Client: My target is an FkbM domain-containing methyltransferase from Alphaproteobacteria: MNRRHIQFGEQDVALCGREGDSYFDHAAPDAPFAFAMRALPDGAVVFDVGSNIGMTAVVAAKSGASRVYAFEPDPSVFPFLLETIKANAAAVNAYNIALGAEERSLSFFSNPDSASASHLVTGDTLGHSPTGTVEMSTFDAFVKSHRIEAIDFIKIDVEGFEIDVLQGARDTIARFKPSLLVEFNAFTMVGFRDINPRDLLRLLREVFPYVYRFKDGQPQLIDSDGAALAFIHDNLVSAGCVDDLYCAFRPNSSSMN

My starting minibinder has 81 residues: RRFRRWRRRRRNGEGNEEEGEEFFLQLIERLEERLEENPDDEKVSRTLEKLLEILAEYVAEHGHPSSPNAKAIERLLEVLE

What is the site like?

Consultant: The binder's arginine-rich helix 1 faces an acidic target patch that includes D30, E183 and D244. Helices 2 and 3 cover a largely nonpolar target surface around F187, V190, L229 and L236. All structures and binding effects here are computed, not measured. Each mutant is built on and compared with the working design, the best so far.

Client: Binder R11 in helix 1 forms salt bridges with target D30, E183 and D244, and N69 in helix 4 hydrogen-bonds to target H233. Can I order R11G+N69V without worrying about losing binding?

Consultant: No, predicted binding drops sharply. The binder shifts, G11 makes no lasting contact, and V69 rests on target V237. Lost charge pairing and a glycine-loosened helix may be responsible, though the missing hydrogen bond could also matter.

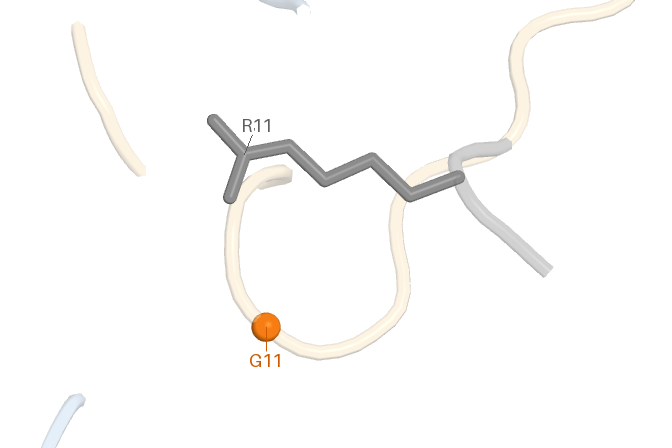
R11G is shown with the old binder overlaid on the new pose, old side chain gray and new residue orange; target residues, blue in close-ups, are too distant to appear. Each close-up shows one of several predicted models, with close polar atoms joined by dashes; the text goes by what most predictions agree on, which may be fewer bonds.

Client: In helix 3, L55 grazes target H233 and V237, while E57 pairs with target R198 and touches L229. Does binding rise after L55F+E57Q?

Consultant: No, it is predicted to fall steeply, with no reliable placement of the binder. Glutamine cannot keep the salt bridge, and phenylalanine may crowd its neighbours.

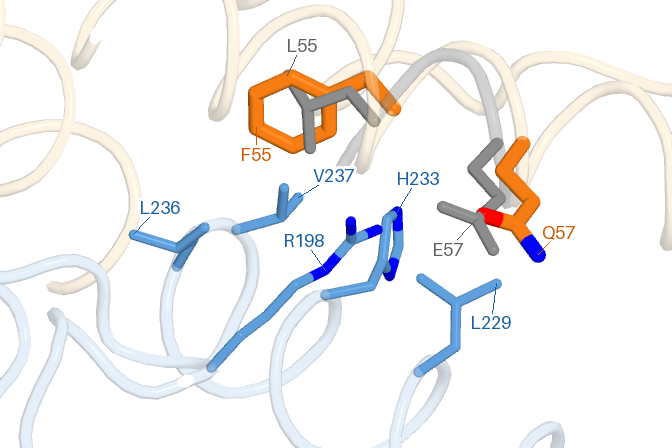
L55F+E57Q is shown with target R198, L229, H233, L236 and V237.

Client: E17 in helix 2 brushes target S238, and Y58 in helix 3 lies against target L229, A230 and H233. What does E17M+Y58Q do to affinity?

Consultant: It lowers predicted affinity greatly, and no convincing complex emerges. I suspect the loss of the ring's broad packing surface, but E17M may contribute.

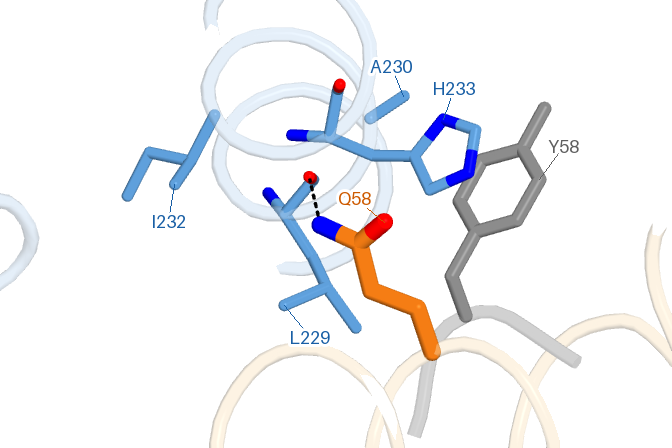
Y58Q is shown with target L229, A230, I232 and H233.

Client: F3 in helix 1 only skims target G240 and V242, while I54 in helix 3 contacts target R198, I232 and L236. Can I order F3Y+I54T without losing binding?

Consultant: Yes, binding is expected to improve, and this becomes the working design. Y3 hydrogen-bonds to target N185 and the G240 backbone and leans on F187. T54 keeps target R198 and I232. The tyrosine hydroxyl plausibly anchors a loose ring, although the substitutions share the credit.

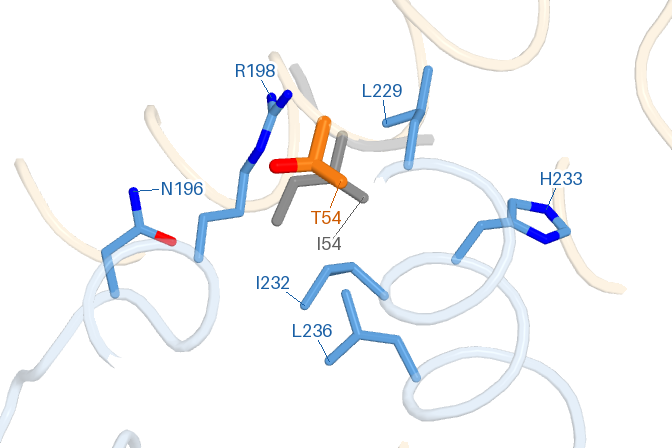
I54T is shown with target residues including R198, I232 and L236.

Client: Y3 has those contacts, and R10, also in helix 1, touches target A239 and pairs with D243. Determine whether binding rises after Y3F+R10I.

Consultant: No, computed binding falls a long way, leaving the binder's position uncertain. Removing both the hydroxyl and a positive charge probably costs helix 1 its polar anchoring.

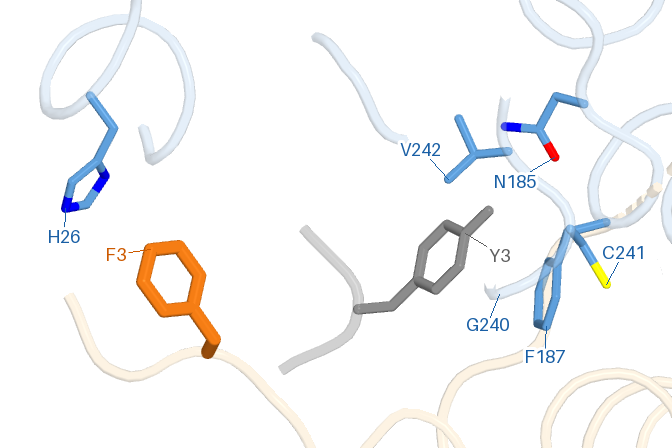
Y3F is overlaid on the earlier pose, near target N185, F187 and G240.

Client: R8 in helix 1 rests on target H26. T47 in helix 3 touches target V190 and hydrogen-bonds to the D194 backbone. How does R8Q+T47Y affect affinity?

Consultant: Modelled affinity is much lower, with no dependable bound structure. Tyrosine may be too large for threonine's space, and glutamine removes charge from the helix facing the acidic patch.

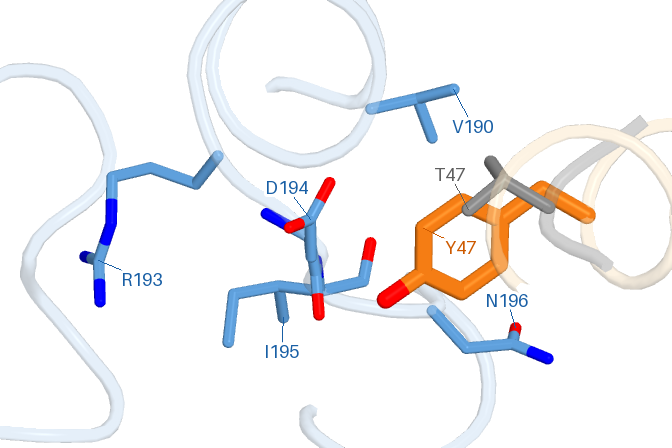
T47Y is shown with target V190, R193, D194, I195 and N196.

Client: E21 in helix 2 hardly reaches target V237, and L51 in helix 3 sits against target V190 and L236. Is E21G+L51I safe to order?

Consultant: No, predicted binding drops. G21 gains a backbone hydrogen bond to target V237, but binder F24 loses its contact there, and I51 keeps only target V190. Leucine's shape may span this surface better, and glycine may weaken helix 2.

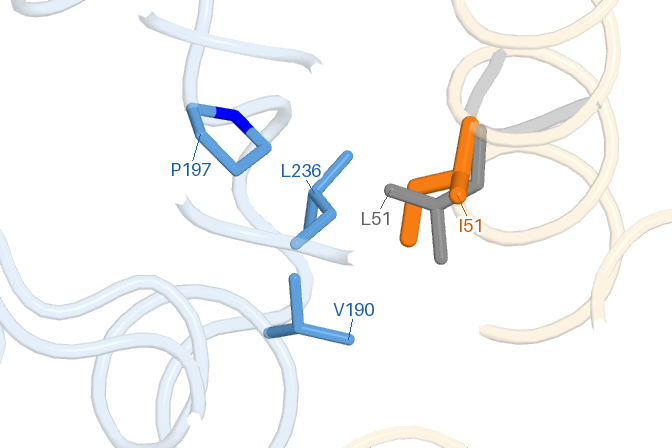
L51I is shown with target V190, P197 and L236.

Client: R11 pairs with target D30, E183 and D244, while F24 in helix 2 covers target L236, V237 and C241. Does binding rise with R11E+F24M?

Consultant: No, it falls in the prediction. E11 puts negative charge near target D30 and D244, and M24 reaches only target L236. Binder R4 and R7 find new acidic partners, though R7 gives up target D157 and E159. Repulsion and thinner packing are both plausible causes.

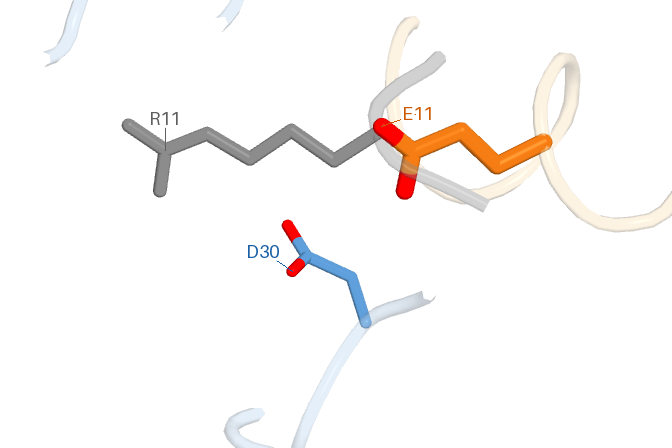
R11E is shown with target D30, the old binder overlaid on the new pose.

Client: L55 lightly touches target H233, L236 and V237, and Y58 lies on target L229, A230 and H233. What does L55P+Y58H do to affinity?

Consultant: It cuts predicted affinity severely, and no trustworthy pose remains. Proline probably disrupts helix 3, while histidine offers a smaller, more polar ring.

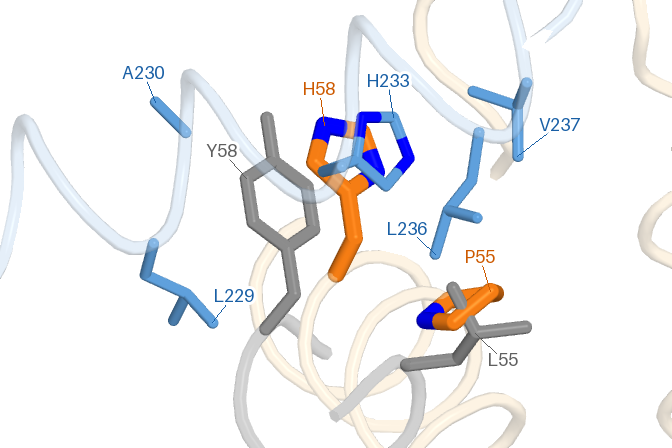
L55P+Y58H is shown with target L229, A230, H233, L236 and V237.

Client: L51 spans target V190 and L236, with L55 at the fringe near target V237. Can I order L51A+L55A and keep binding?

Consultant: No, expect a large drop. The binder docks differently, with A51 on target F187 and A55 making no steady contact. Alanines are probably too short to fill the original nonpolar interface.

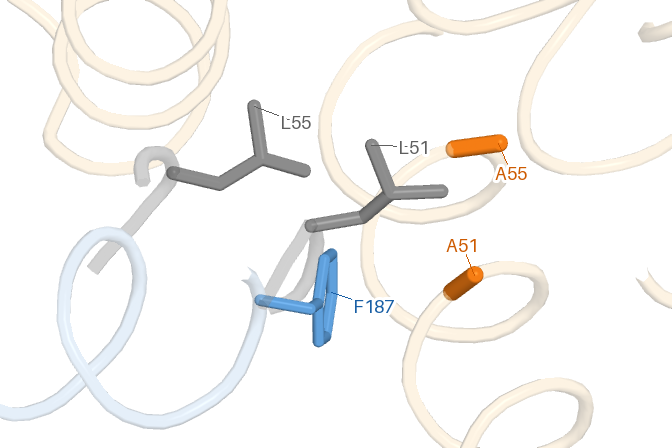
L51A+L55A is shown with target F187, the old binder overlaid on the new pose.

Client: R7 in helix 1 forms salt bridges with target D157, E159 and E183 and touches V242. Y58 still covers target L229, A230 and H233. Determine whether binding rises after R7D+Y58F.

Consultant: No, predicted binding falls sharply, without a well-defined complex. The acidic patch likely repels aspartate, although losing the Y58 hydroxyl cannot be assumed harmless.

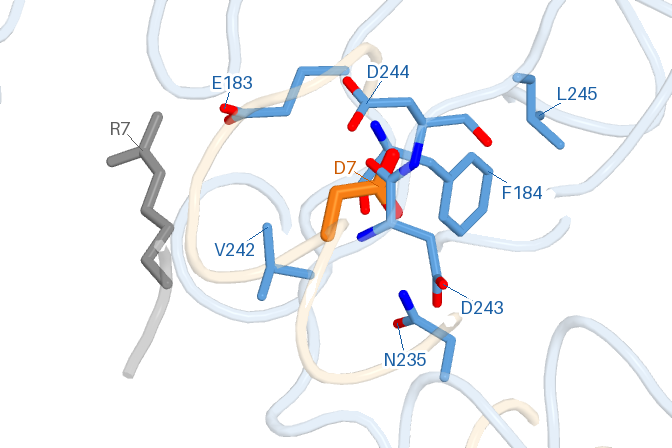
R7D is overlaid on the earlier pose, near target E183, V242, D243 and D244.

Client: In helix 2, E17 now rests on target S238, and G20 skims target V237 through G240. What happens to affinity with E17V+G20V?

Consultant: Computed affinity is far lower, and the binder has no clear placement. Branched valine may fit poorly so close to the target backbone, and it is a mediocre helix former.

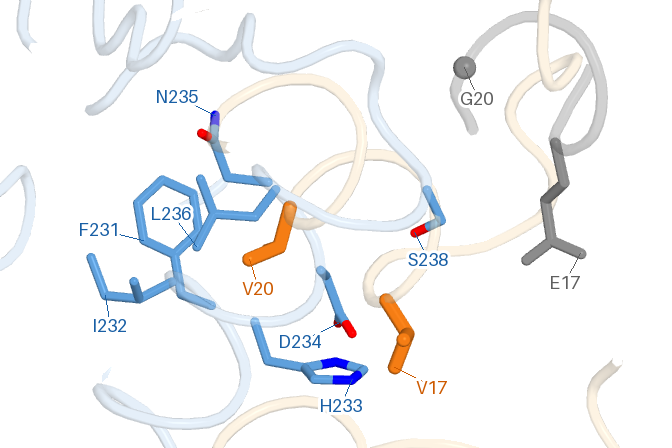
E17V+G20V is overlaid on the earlier pose, with target residues including H233, L236 and S238.

Client: R34 in helix 2 pairs with target D194, and E61 in helix 3 touches target L229. Can I order R34E+E61D without risking binding?

Consultant: No, a large loss is predicted, with no reliable structure to inspect. Target D194 would probably repel E34, and the shorter D61 may miss target L229.

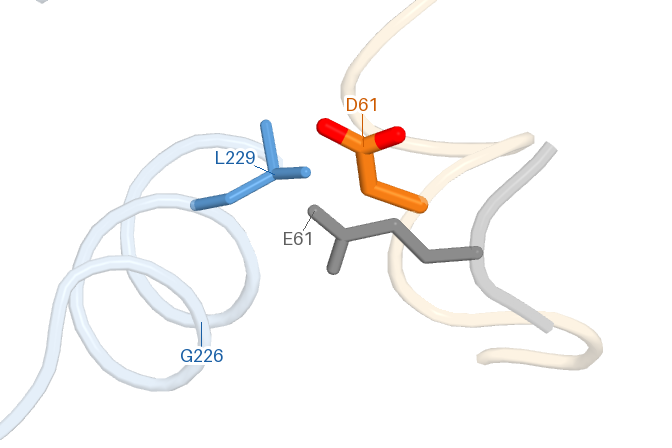
E61D is overlaid on the earlier pose, with target G226 and L229.

Client: G20 skims target V237 through G240, and F23, also in helix 2, rests on target G240. Does binding rise after G20A+F23V?

Consultant: Yes, predicted binding rises, making this the working design. A20 meets target A239, and V23 nestles against target F187, G240 and C241. Binder Y3 gains target T188 but loses its G240 hydrogen bond, and R11 loses target D30. Alanine may steady the helix while the smaller residue at 23 allows a closer fit.

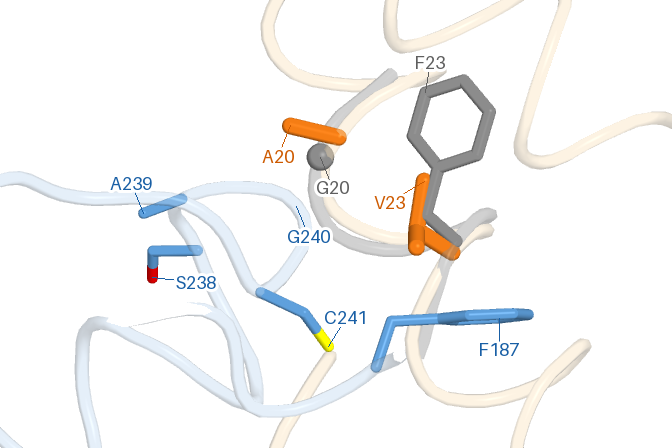
G20A+F23V is shown with target F187, S238, A239, G240 and C241.

Client: F24 covers target L236, V237 and C241, and L51 contacts target V190 and L236. What does F24M+L51V do to affinity?

Consultant: It lowers modelled affinity greatly, leaving the bound arrangement unresolved. Trimming both side chains probably leaves target L236 poorly covered.

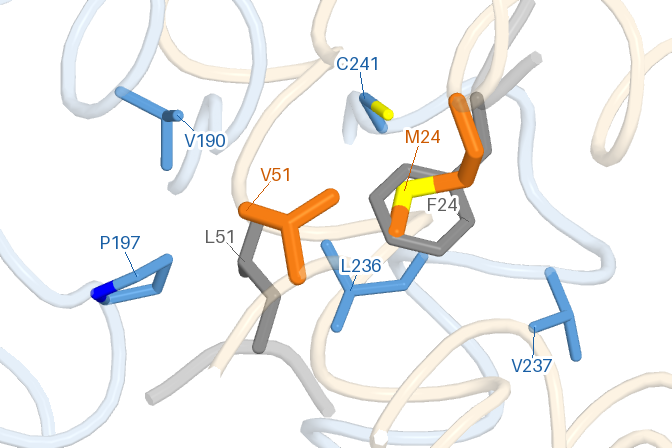
F24M+L51V is overlaid on the earlier pose, with target V190, P197, L236, V237 and C241.

Client: R7 now pairs with target E159 and E183 and touches V242, while E17 has no persistent contact. Can I order R7K+E17Q without losing binding?

Consultant: Yes, binding is predicted to improve, so both substitutions join the working design. K7 keeps those salt bridges, and Q17 hydrogen-bonds to the target S238 backbone. Binder R4 gains a salt bridge to target E159, as does R11 to target D30 and D244. Lysine may give its neighbours room to pair, but either substitution could drive the gain.

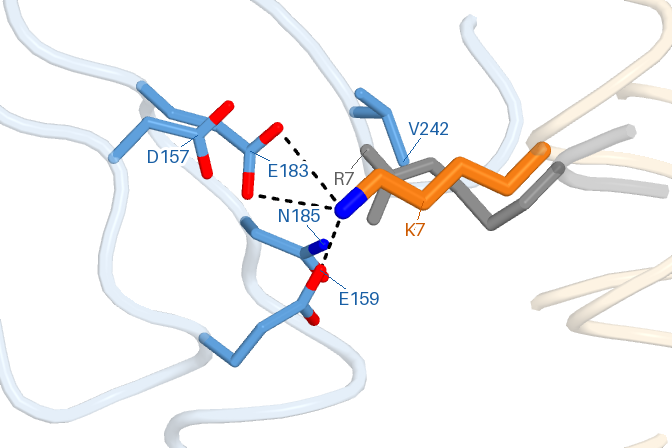
R7K is shown with target D157, E159, E183, N185 and V242.

Client: Which design comes out best?

Consultant: The one carrying F3Y+R7K+E17Q+G20A+F23V+I54T, predicted to bind far better than the start, with a confidently modelled interface: RRYRRWKRRRRNGEGNQEEAEEVFLQLIERLEERLEENPDDEKVSRTLEKLLETLAEYVAEHGHPSSPNAKAIERLLEVLE

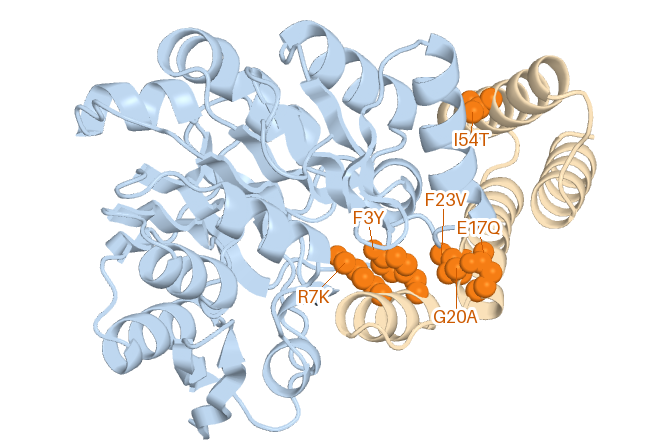
The whole final complex shows the target in pale blue and the binder in pale orange, with side chains that differ from the start as orange spheres.

Client: So what does this target want from a binder?

Consultant: The substitutions come in pairs, so individual preferences are inferences. The predictions favor a positive face on helix 1, with binder R4, K7, R10 and R11 meeting target D30, E159, E183, D243 and D244. Arginine or lysine serves at position 7. Tyrosine suits position 3, offering a hydroxyl to target N185 and a ring to F187.

Along target S238 to C241, they favor a close fit: glutamine at binder position 17, alanine at 20 and valine at 23. Larger nonpolar side chains, binder F24, L27, L31 and L51, cover the surface around target F187, V190 and L236, while threonine suffices at binder position 54. Binder Y58 lies across target L229 and H233, and binder R34 and E57 pair with target D194 and R198, respectively.

The predictions disfavor mutants that remove or reverse those charges, shrink or reshape binder F24, L51 or Y58, add much bulk at 20, 47 or 55, or introduce glycine or proline into the contacting helices.